Reading a designed interface: a minibinder against the junction resolvase RusA

Let's start with the two molecules. The target is the crossover junction endodeoxyribonuclease RusA from Actinomycetes, an enzyme that cuts four-way DNA junctions, and the sequence here may be just one domain of it.

Target, RusA: MTAILLGCDIPAAIICADVATGVAEPAITITVHGLPAPQGSKRHVGRGIMVESSAKVKPWRTDVKHAALAIVEALPDWTVLDGPLAVAMTFTFDRPKGHYRTGRNAHLLRETAPTRPAGMPDLSKLVRSTEDALTGVVWKDDARVVEYVRLGKWYAETDADDVLSVPGCVIHVWPLDEAVNTR

The binder is a minibinder of 69 residues, and this is where it begins.

Starting binder: MSSRAFTSEEAEMEFVSLAFYVEFKVGDDPRAAERFLRRIAEARRLPSLREQRRAIFEIYREIRRFLAQ

In silico complex, binder last:
């Protein structure tokens, strides 16, 4: 087994990725419990009615905002971040009951159960709703987010970094260098 | 990304976050909020990470059920 098969011998690409210091300790980490909900798009459902596809987005944004406030209020010198930022968000969802077997084996997954939540809600819409809740609390403007280090949707019970035991999100934020030449 | 075991630090962070969740979602009912916070405090003292993880799951489900009333 050689490093070529694993792709580990491509140092130029790895070196470029390493410049992004996004793996350093974040300035803030926020753990939010709640049901992640996407930023709403208006959907026409007939009879001239536009449905808020995000009927749950206001509770989610409230949960994110409250968790963020609890963290920043515990930090004695916190100032809303106003420079360029890198962000990671890991969303955790309950696995639907239909992924499990029935009867005596109901604790076991069906062999066809998906490994990841590859359906709605869209990951990008979850990120947008969550960013809206953090604006004015964690950062000045979501335009400051210039890099996503890691974004993902996961089922609970997965033993992977930042995946929770119950639905929610783990958010990491890293300040980046503001100027090319810092004195 | 790598798969890794659930840690005591992760459990503590989830318990803390769960306590905030109770305060924000249940705070208007002080008796219910106290009940959930007591449950969380008891769960933090469970002897194994497996038991703690299960308790986090059960307490969260009970909070959601309460909020759905």
């Amino acid at each position: 087994m050689t490093a070529i098969l694993l792709g580990c011998d491509i140092p130029a690409a790895i070196i470029c990725a390493d410049v992004a210091t996004g793996v350093a300790e974040p300035a803030i980490t926020i753990t939010v419990h709640g049901l992640p909900a996407p930023q709403g798009s208006k959907r026409h459902v007939g009879r001239g009615i536009m449905v808020e596809s995000s009927a749950k987005v206001k509770p989610w944004r409230t949960d994110v905002k409250h968790a963020a406030l609890a963290i920043v209020e515990a930090l004695p010198d916190w100032t809303v971040l106003d420079g360029p930022l890198a962000v990671a968000m890991t969303f955790t969802f309950d696995r639907p009951k239909g992924h499990y077997r029935t009867g005596r084996n109901a604790h076991l997954l069906r062999e066809t159960a998906p490994t990841r939540p590859a359906g709605m809600p869209d990951l990008s819409k979850l990120v947008r709703s969550t960013e809206d809740a953090l604006t004015g609390v964690v950062w000045k403007d979501d335009a400051r987010v210039v890099e996503y280090v890691r974004l993902g949707k996961w089922y609970a019970e997965t033993d992977a970094d930042d995946v929770l035991s119950v639905p929610g999100c783990v958010i990491h934020v890293w300040p980046l260098d503001e100027a090319v030449n810092t004195r | 990304m790598s798969s890794r075991a659930f840690t005591s630090e992760e459990a503590e962070m989830e318990f803390v976050s769960l306590a905030f969740y109770v305060e924000f979602k249940v705070g208007d009912d002080p008796r219910a909020a106290e009940r959930f916070l007591r449950r969380i405090a008891e769960a933090r003292r469970l002897p194994s990470l497996r038991e703690q993880r299960r308790a986090i799951f059960e307490i969260y489900r009970e909070i959601r059920r309460f909020l759905a009333q």

Everything I describe, structures and binding effects alike, comes from calculation; none of it has been measured at the bench.

Now the site. On the target, a strand carries Thr29, Thr31, Val32 and His33, and a helix beside it offers Thr62, Asp63, His66, Ala67 and Ala70. Around them run loops: Gly34 and Leu35, Lys58, Asp159 to Asp161, and Leu164 to Pro167. So the surface mixes small apolar patches with acidic spots.

The binder meets it with two helices and a loop. From its first helix, Glu14 packs on target Leu164 and Ser165 and hydrogen-bonds to Ser165, Ser17 and Leu18 lie against the strand, and Phe20, Phe24 and Lys25 face the target's helix. Its third helix brings Arg53, Ile56, Phe57 and Tyr60 to the loop from Ser165 to Pro167, and Arg64 to Leu35. Its N-terminal loop places Arg4 by Asp159 and Asp161. Each step makes two changes to the current lead, and we ask what happens.

Step one pairs M13F with E14D, both in the binder's first helix. Together they are predicted to be deleterious, so the starting design remains the current lead. Met13 makes only slight contact with target Thr31, while Glu14 holds Leu164 and Ser165. With the changes, the model no longer settles on a trustworthy arrangement, so there are no new contacts to read. Aspartate keeps the charge but is shorter, and may reach Ser165 less well.

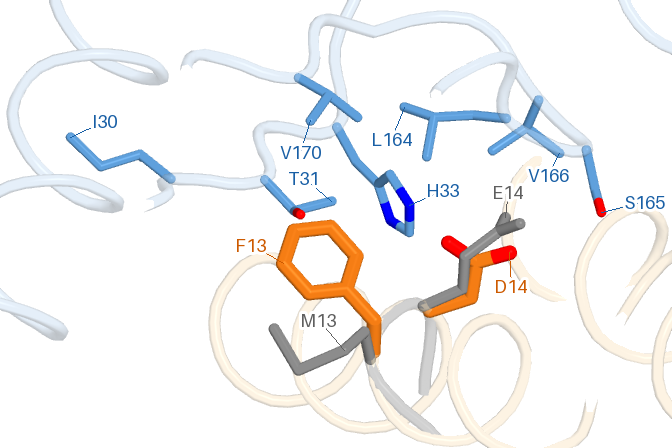
M13F and E14D on the binder, with the variant laid onto the earlier design's pose: old side chains gray, new ones orange, and target residues including Thr31, Leu164 and Ser165 blue. Each close-up shows one of several predicted models, with close polar atoms joined by dashes; the text goes by what most predictions agree on, which may be fewer bonds.

Step two combines E14L and S17P. Predicted affinity decreases, and the lead stays put. Before the changes, Glu14 bonds to Ser165, and the side chain of Ser17 hydrogen-bonds to the backbone of target Thr31 while packing on Thr31 and His33. Afterwards the binder's placement is uncertain. Leucine cannot make the polar bonds of Glu14, and proline is a poor fit inside a helix; either could contribute.

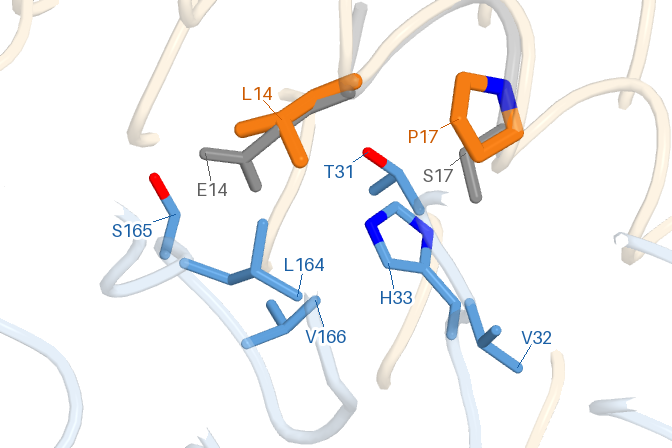
E14L and S17P, with the variant laid onto the earlier design's pose, near target Thr31, His33, Leu164 and Ser165.

Step three moves to the third helix with R53M and Y60L. The pair is predicted to destabilize the complex, and is not carried forward. Arg53 has a salt bridge with target Asp159 and a hydrogen bond to Ser165; Tyr60 packs on Val166 and Pro167. Methionine has neither the charge nor the hydrogen-bonding groups of arginine, a likely cost, though the change at Tyr60 may matter as much. The new contacts can't be read with confidence.

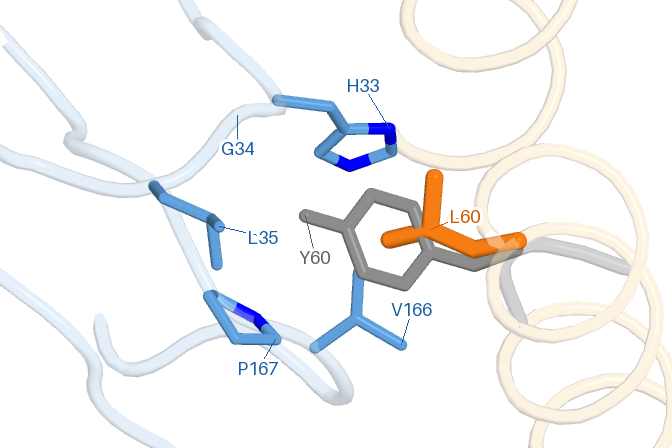
Y60L on the binder's third helix, with the variant laid onto the earlier design's pose, near target Leu35, Val166 and Pro167.

Step four takes M1F together with E14Q. Predicted affinity is lower, so the lead is unchanged. Met1 starts out against target Trp154, and Glu14 against Leu164 and Ser165. Glutamine is close to glutamate in size and still polar, but it lacks the negative charge, which may be part of what this spot uses. No dependable contacts emerge for either new residue.

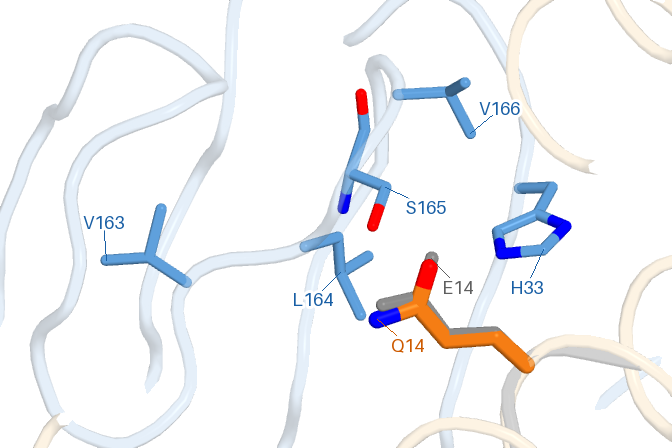
E14Q, with the variant laid onto the earlier design's pose, near target His33, Leu164 and Ser165.

Step five tries M1I and E14D. This too is predicted to be damaging, and the lead holds. Isoleucine keeps position 1 apolar, whereas aspartate once more shortens the acid that reaches Ser165. That shortening is a plausible cause, but the two changes aren't separated, and the modelled placement is too unsure to show what replaces the old contacts.

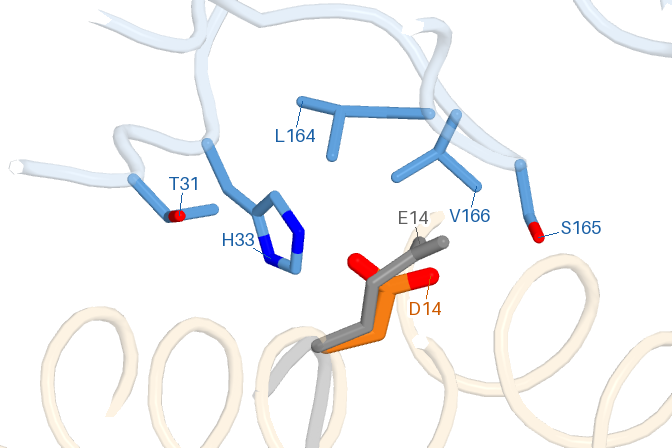
E14D, with the variant laid onto the earlier design's pose, near target Thr31, Leu164 and Ser165.

Step six joins K25G in the first helix to Y60R in the third. Predicted affinity drops, and the lead keeps both original residues. Lys25 forms a salt bridge with target Asp63, and Tyr60 packs on Val166 and Pro167. Glycine has no side chain with which to answer Asp63, so that pairing must go. How much the loss of the aromatic ring at 60 adds, this step can't say.

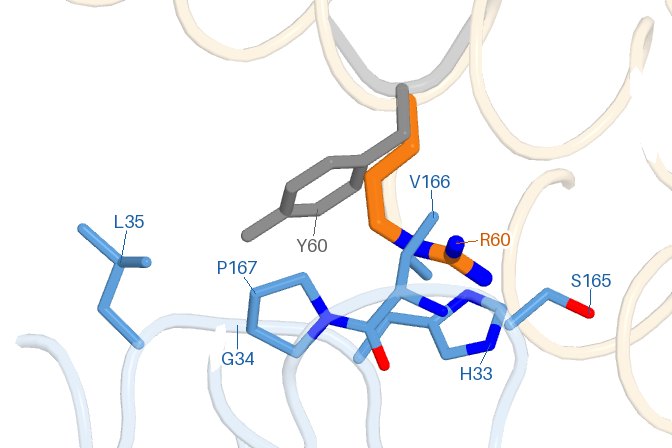
Y60R, with the variant laid onto the earlier design's pose, near target Leu35, Val166 and Pro167.

Step seven changes R4K in the loop and F20L in the first helix. The pair is predicted to be neutral, and the current lead is kept. Arg4 begins with a backbone-to-backbone hydrogen bond to target Asp159 and a salt bridge with Asp161; Lys4 has only faint contact with those two. Leu20 still packs on Ala70, as Phe20 did, and Ser17 picks up a hydrogen bond to the backbone of His33. Perhaps these small gains and losses cancel.

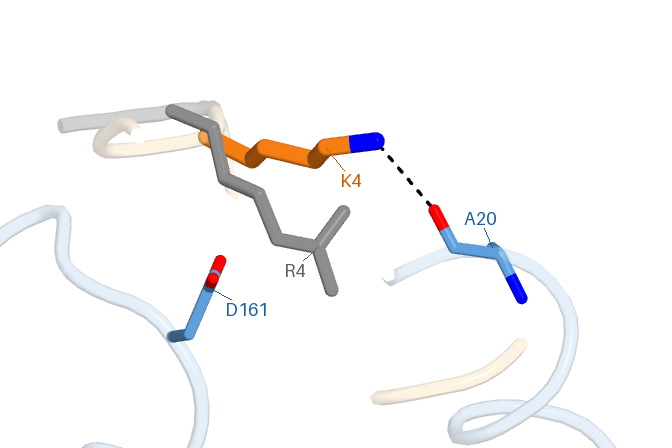
R4K, with the old binder laid onto the new pose, near target Ala20 and Asp161.

Step eight brings E14K and L18F. It is predicted to be deleterious, and the lead stands. Glu14 has its bonds to Ser165, and Leu18 packs on target His33. Lysine reverses the charge at 14, which could undo what the acid provides there. Phenylalanine remains apolar but is bulkier. With the pose uncertain, the share of each is open.

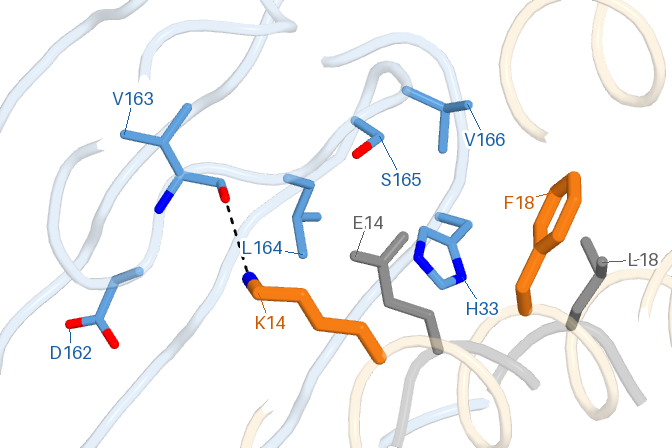
E14K and L18F on the first helix, near target His33, Leu164 and Ser165.

Step nine sets L18K beside Y60F. The complex is predicted to be less stable, and neither change is adopted. Leu18 rests on target His33, and a charged lysine is a poor substitute for an apolar contact. Y60F is subtler: it keeps the ring and removes only the hydroxyl. The recorded contacts of Tyr60 are packing ones, so they don't show whether that hydroxyl counts.

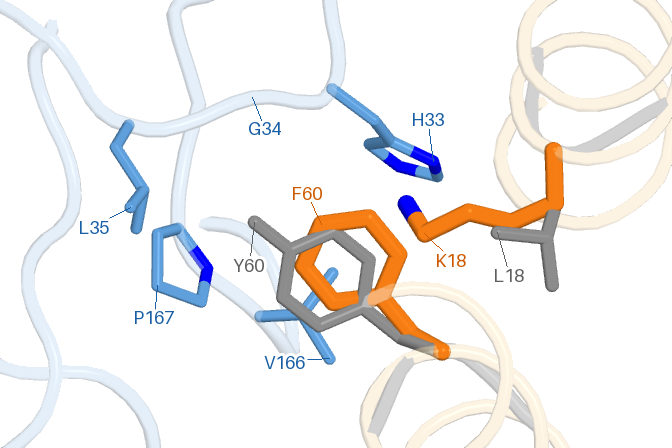
L18K and Y60F, with the variant laid onto the earlier design's pose, near target His33, Val166 and Pro167.

Step ten is F24I with Y60R. Predicted affinity falls, and we stay with the same lead. Phe24 packs on target His66 and Ala70, so isoleucine gives up an aromatic ring beside a histidine, which may weaken the packing. Yet Y60R also removes an aromatic residue, from Val166 and Pro167, and the model offers no reliable contacts to tell the two apart.

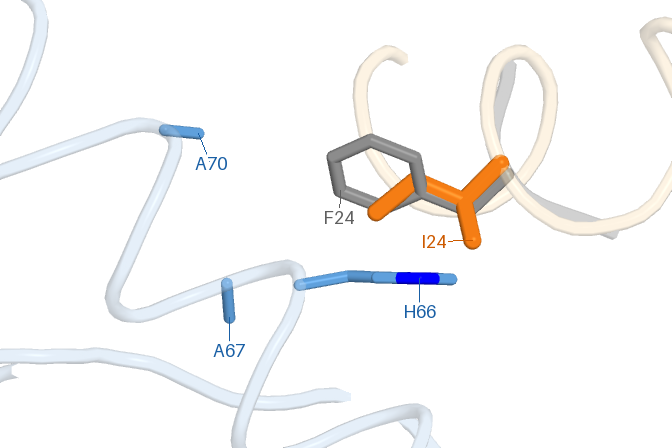
F24I, with the variant laid onto the earlier design's pose, near target His66, Ala67 and Ala70.

Step eleven alters two arginines, R4Y and R53L. This is predicted to be damaging, and the lead remains as it was. Arg4 pairs with target Asp161, Arg53 with Asp159. Both replacements are uncharged, so the binder loses two positive charges facing an acidic loop, a reasonable explanation for the decline. The new arrangement itself is not well defined.

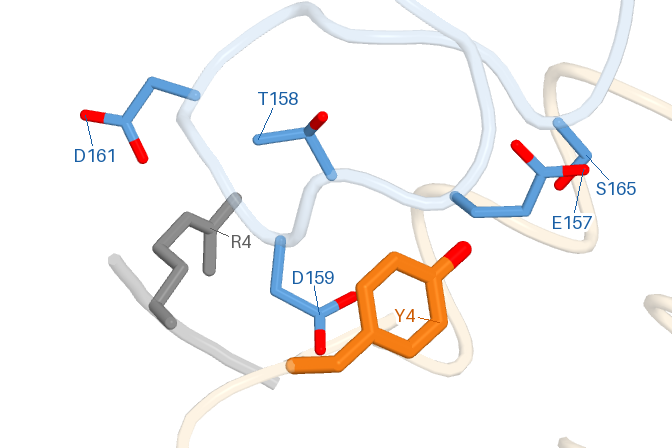
R4Y, with the variant laid onto the earlier design's pose, near target Asp159, Asp161 and Ser165.

Step twelve makes S17A and F20L, both in the first helix. The pair is predicted to be strongly beneficial, and it becomes the current lead. Ala17 gives up the hydrogen bond to the backbone of Thr31 but still packs on target Thr31 and His33. Leu20 now reaches Ala67 as well as Ala70, the binder shifts, and Phe24 gains Thr62 and Asp63. Small apolar side chains may let the helix settle better here. F20L was neutral alongside R4K, which hints that S17A matters, but neither change is tested alone.

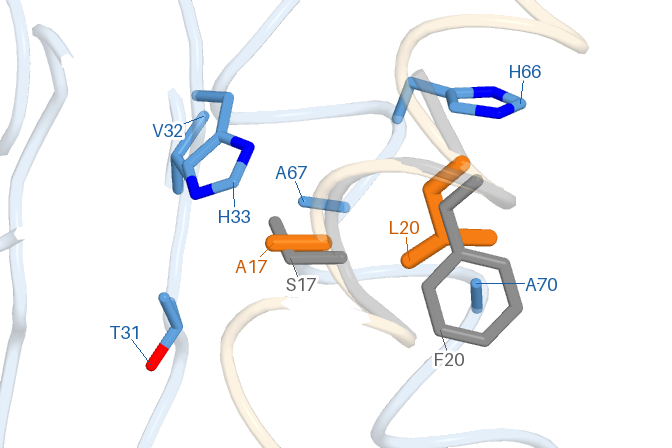
S17A and F20L, near target Thr31, His33, Ala67 and Ala70.

Step thirteen builds on that lead with K25H and R64Q. Predicted affinity is again much higher, and both changes are carried forward. Lys25 had a salt bridge with target Asp63; His25 hydrogen-bonds to Asp63 and packs on both it and Lys58. Gln64 loses the packing on Leu35 and touches nothing consistently. Glu14 gains a hydrogen bond to His33. Histidine's flat, polar ring can both pack and hydrogen-bond, which may suit this spot, though the contribution of R64Q is not isolated.

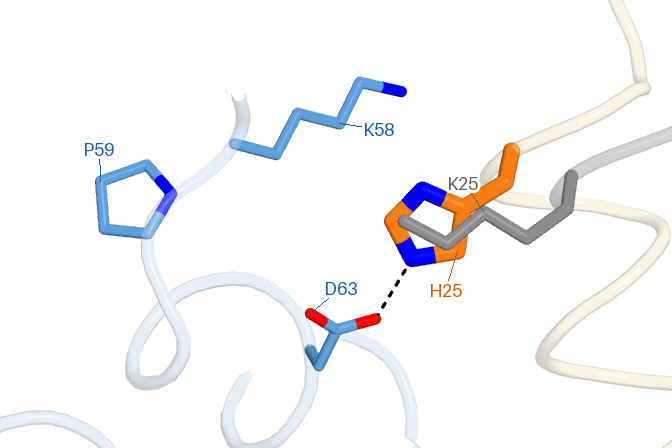
K25H, near target Lys58, Pro59 and Asp63.

Step fourteen adds bulk with A17L and A19I. The pair is predicted to be severely destabilizing, so the lead retains both alanines. Leu17 still packs on target Thr31 and His33, and residue 19 has no steady target contact before or after. The trouble shows elsewhere: the binder shifts, Arg4 loses its salt bridge with Asp161, Leu20 loses Ala67 and Phe24 loses Asp63. The extra bulk may push the helix out of place, but which residue does it is unclear.

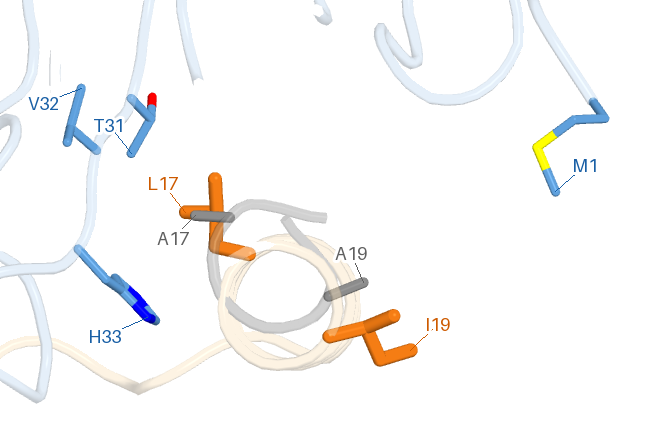
A17L and A19I, near target Thr31, Val32 and His33.

Step fifteen swaps R4K and R53Q. No real change in affinity is predicted, and the lead is not replaced. Lys4 still packs on target Asp159 but loses the backbone hydrogen bond there and the salt bridge with Asp161. Gln53 keeps the hydrogen bond to Ser165 that Arg53 makes in this lead. A polar side chain at 53 may therefore be enough, even without the charge.

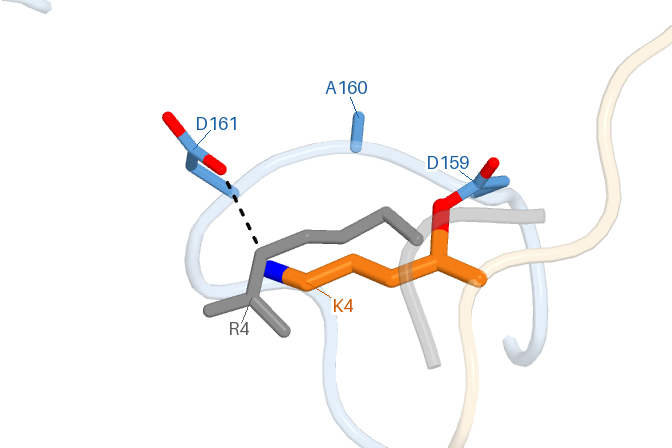
R4K, near target Asp159, Ala160 and Asp161.

Step sixteen pairs M1Q with R4K. It is predicted to be tolerated, with no meaningful gain, and the lead stays. Residue 1 has no steady target contact in either version, so a polar side chain there plausibly costs little. Lys4 is left with only marginal contact to Asp159 and Asp161, and the contacts don't explain why losing that salt bridge has so little predicted effect.

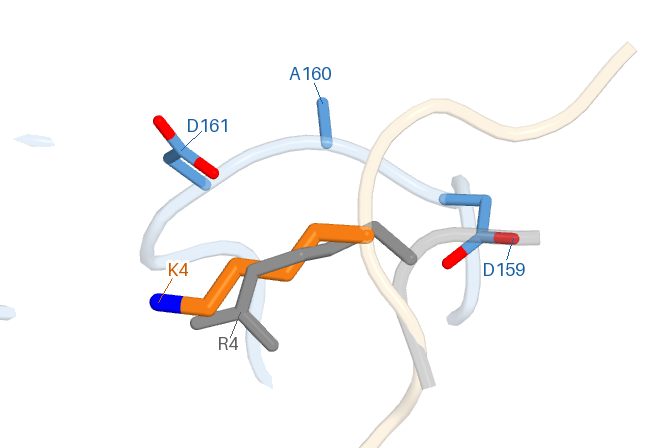
R4K, near target Asp159, Ala160 and Asp161.

That brings us to the best design overall, the one from step thirteen. It carries S17A, F20L, K25H and R64Q, and is predicted to bind far better than the start.

Final binder: MSSRAFTSEEAEMEFVALALYVEFHVGDDPRAAERFLRRIAEARRLPSLREQRRAIFEIYREIQRFLAQ

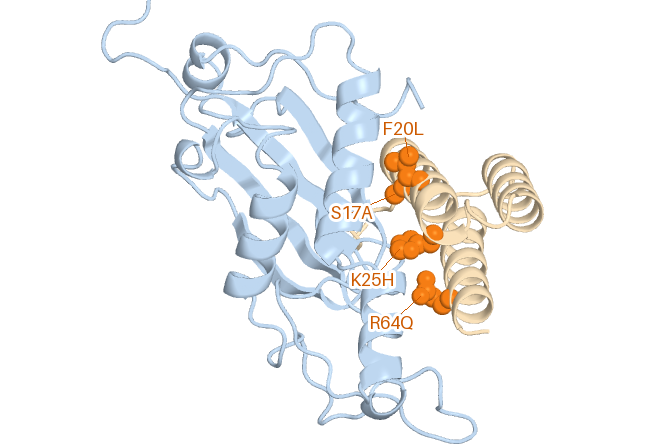
The whole final complex, with the target pale blue, the binder pale orange, and the side chains that differ from the start shown as orange spheres.

So what does this target want from a binder? The predictions favor a first helix that lies close to the strand and helix of RusA. At 17 they favor alanine, small enough to pack on Thr31 and His33; leucine there, tried with A19I, does far worse. Leucine at 18 covers His33, and leucine at 20 fits against Ala67 and Ala70. Phenylalanine at 24 spans Lys58, Thr62, Asp63 and His66, and histidine at 25 engages Lys58 and Asp63.

At 14, keep glutamate. Aspartate, glutamine, leucine and lysine all came out worse, always with a partner change, so the case is consistent rather than proven. It fits a need for both the length and the charge of glutamate beside His33, Leu164 and Ser165.

On the third helix, Ile56, Phe57 and Tyr60 cover Val166, with Tyr60 also on Pro167. Every replacement at 60 sat in a losing pair, so tyrosine is the safer choice. At 53, favor a side chain that can hydrogen-bond to Ser165: arginine or glutamine, rather than methionine or leucine. At 4, arginine makes the fuller set of contacts with the acidic loop, but lysine appears tolerated.

What to avoid, then, is bulk where the first helix runs close to the strand, proline within that helix, and charge in place of the apolar contact at 18. And watch the whole interface: in step fourteen, the contacts that disappeared were not at the residues that changed.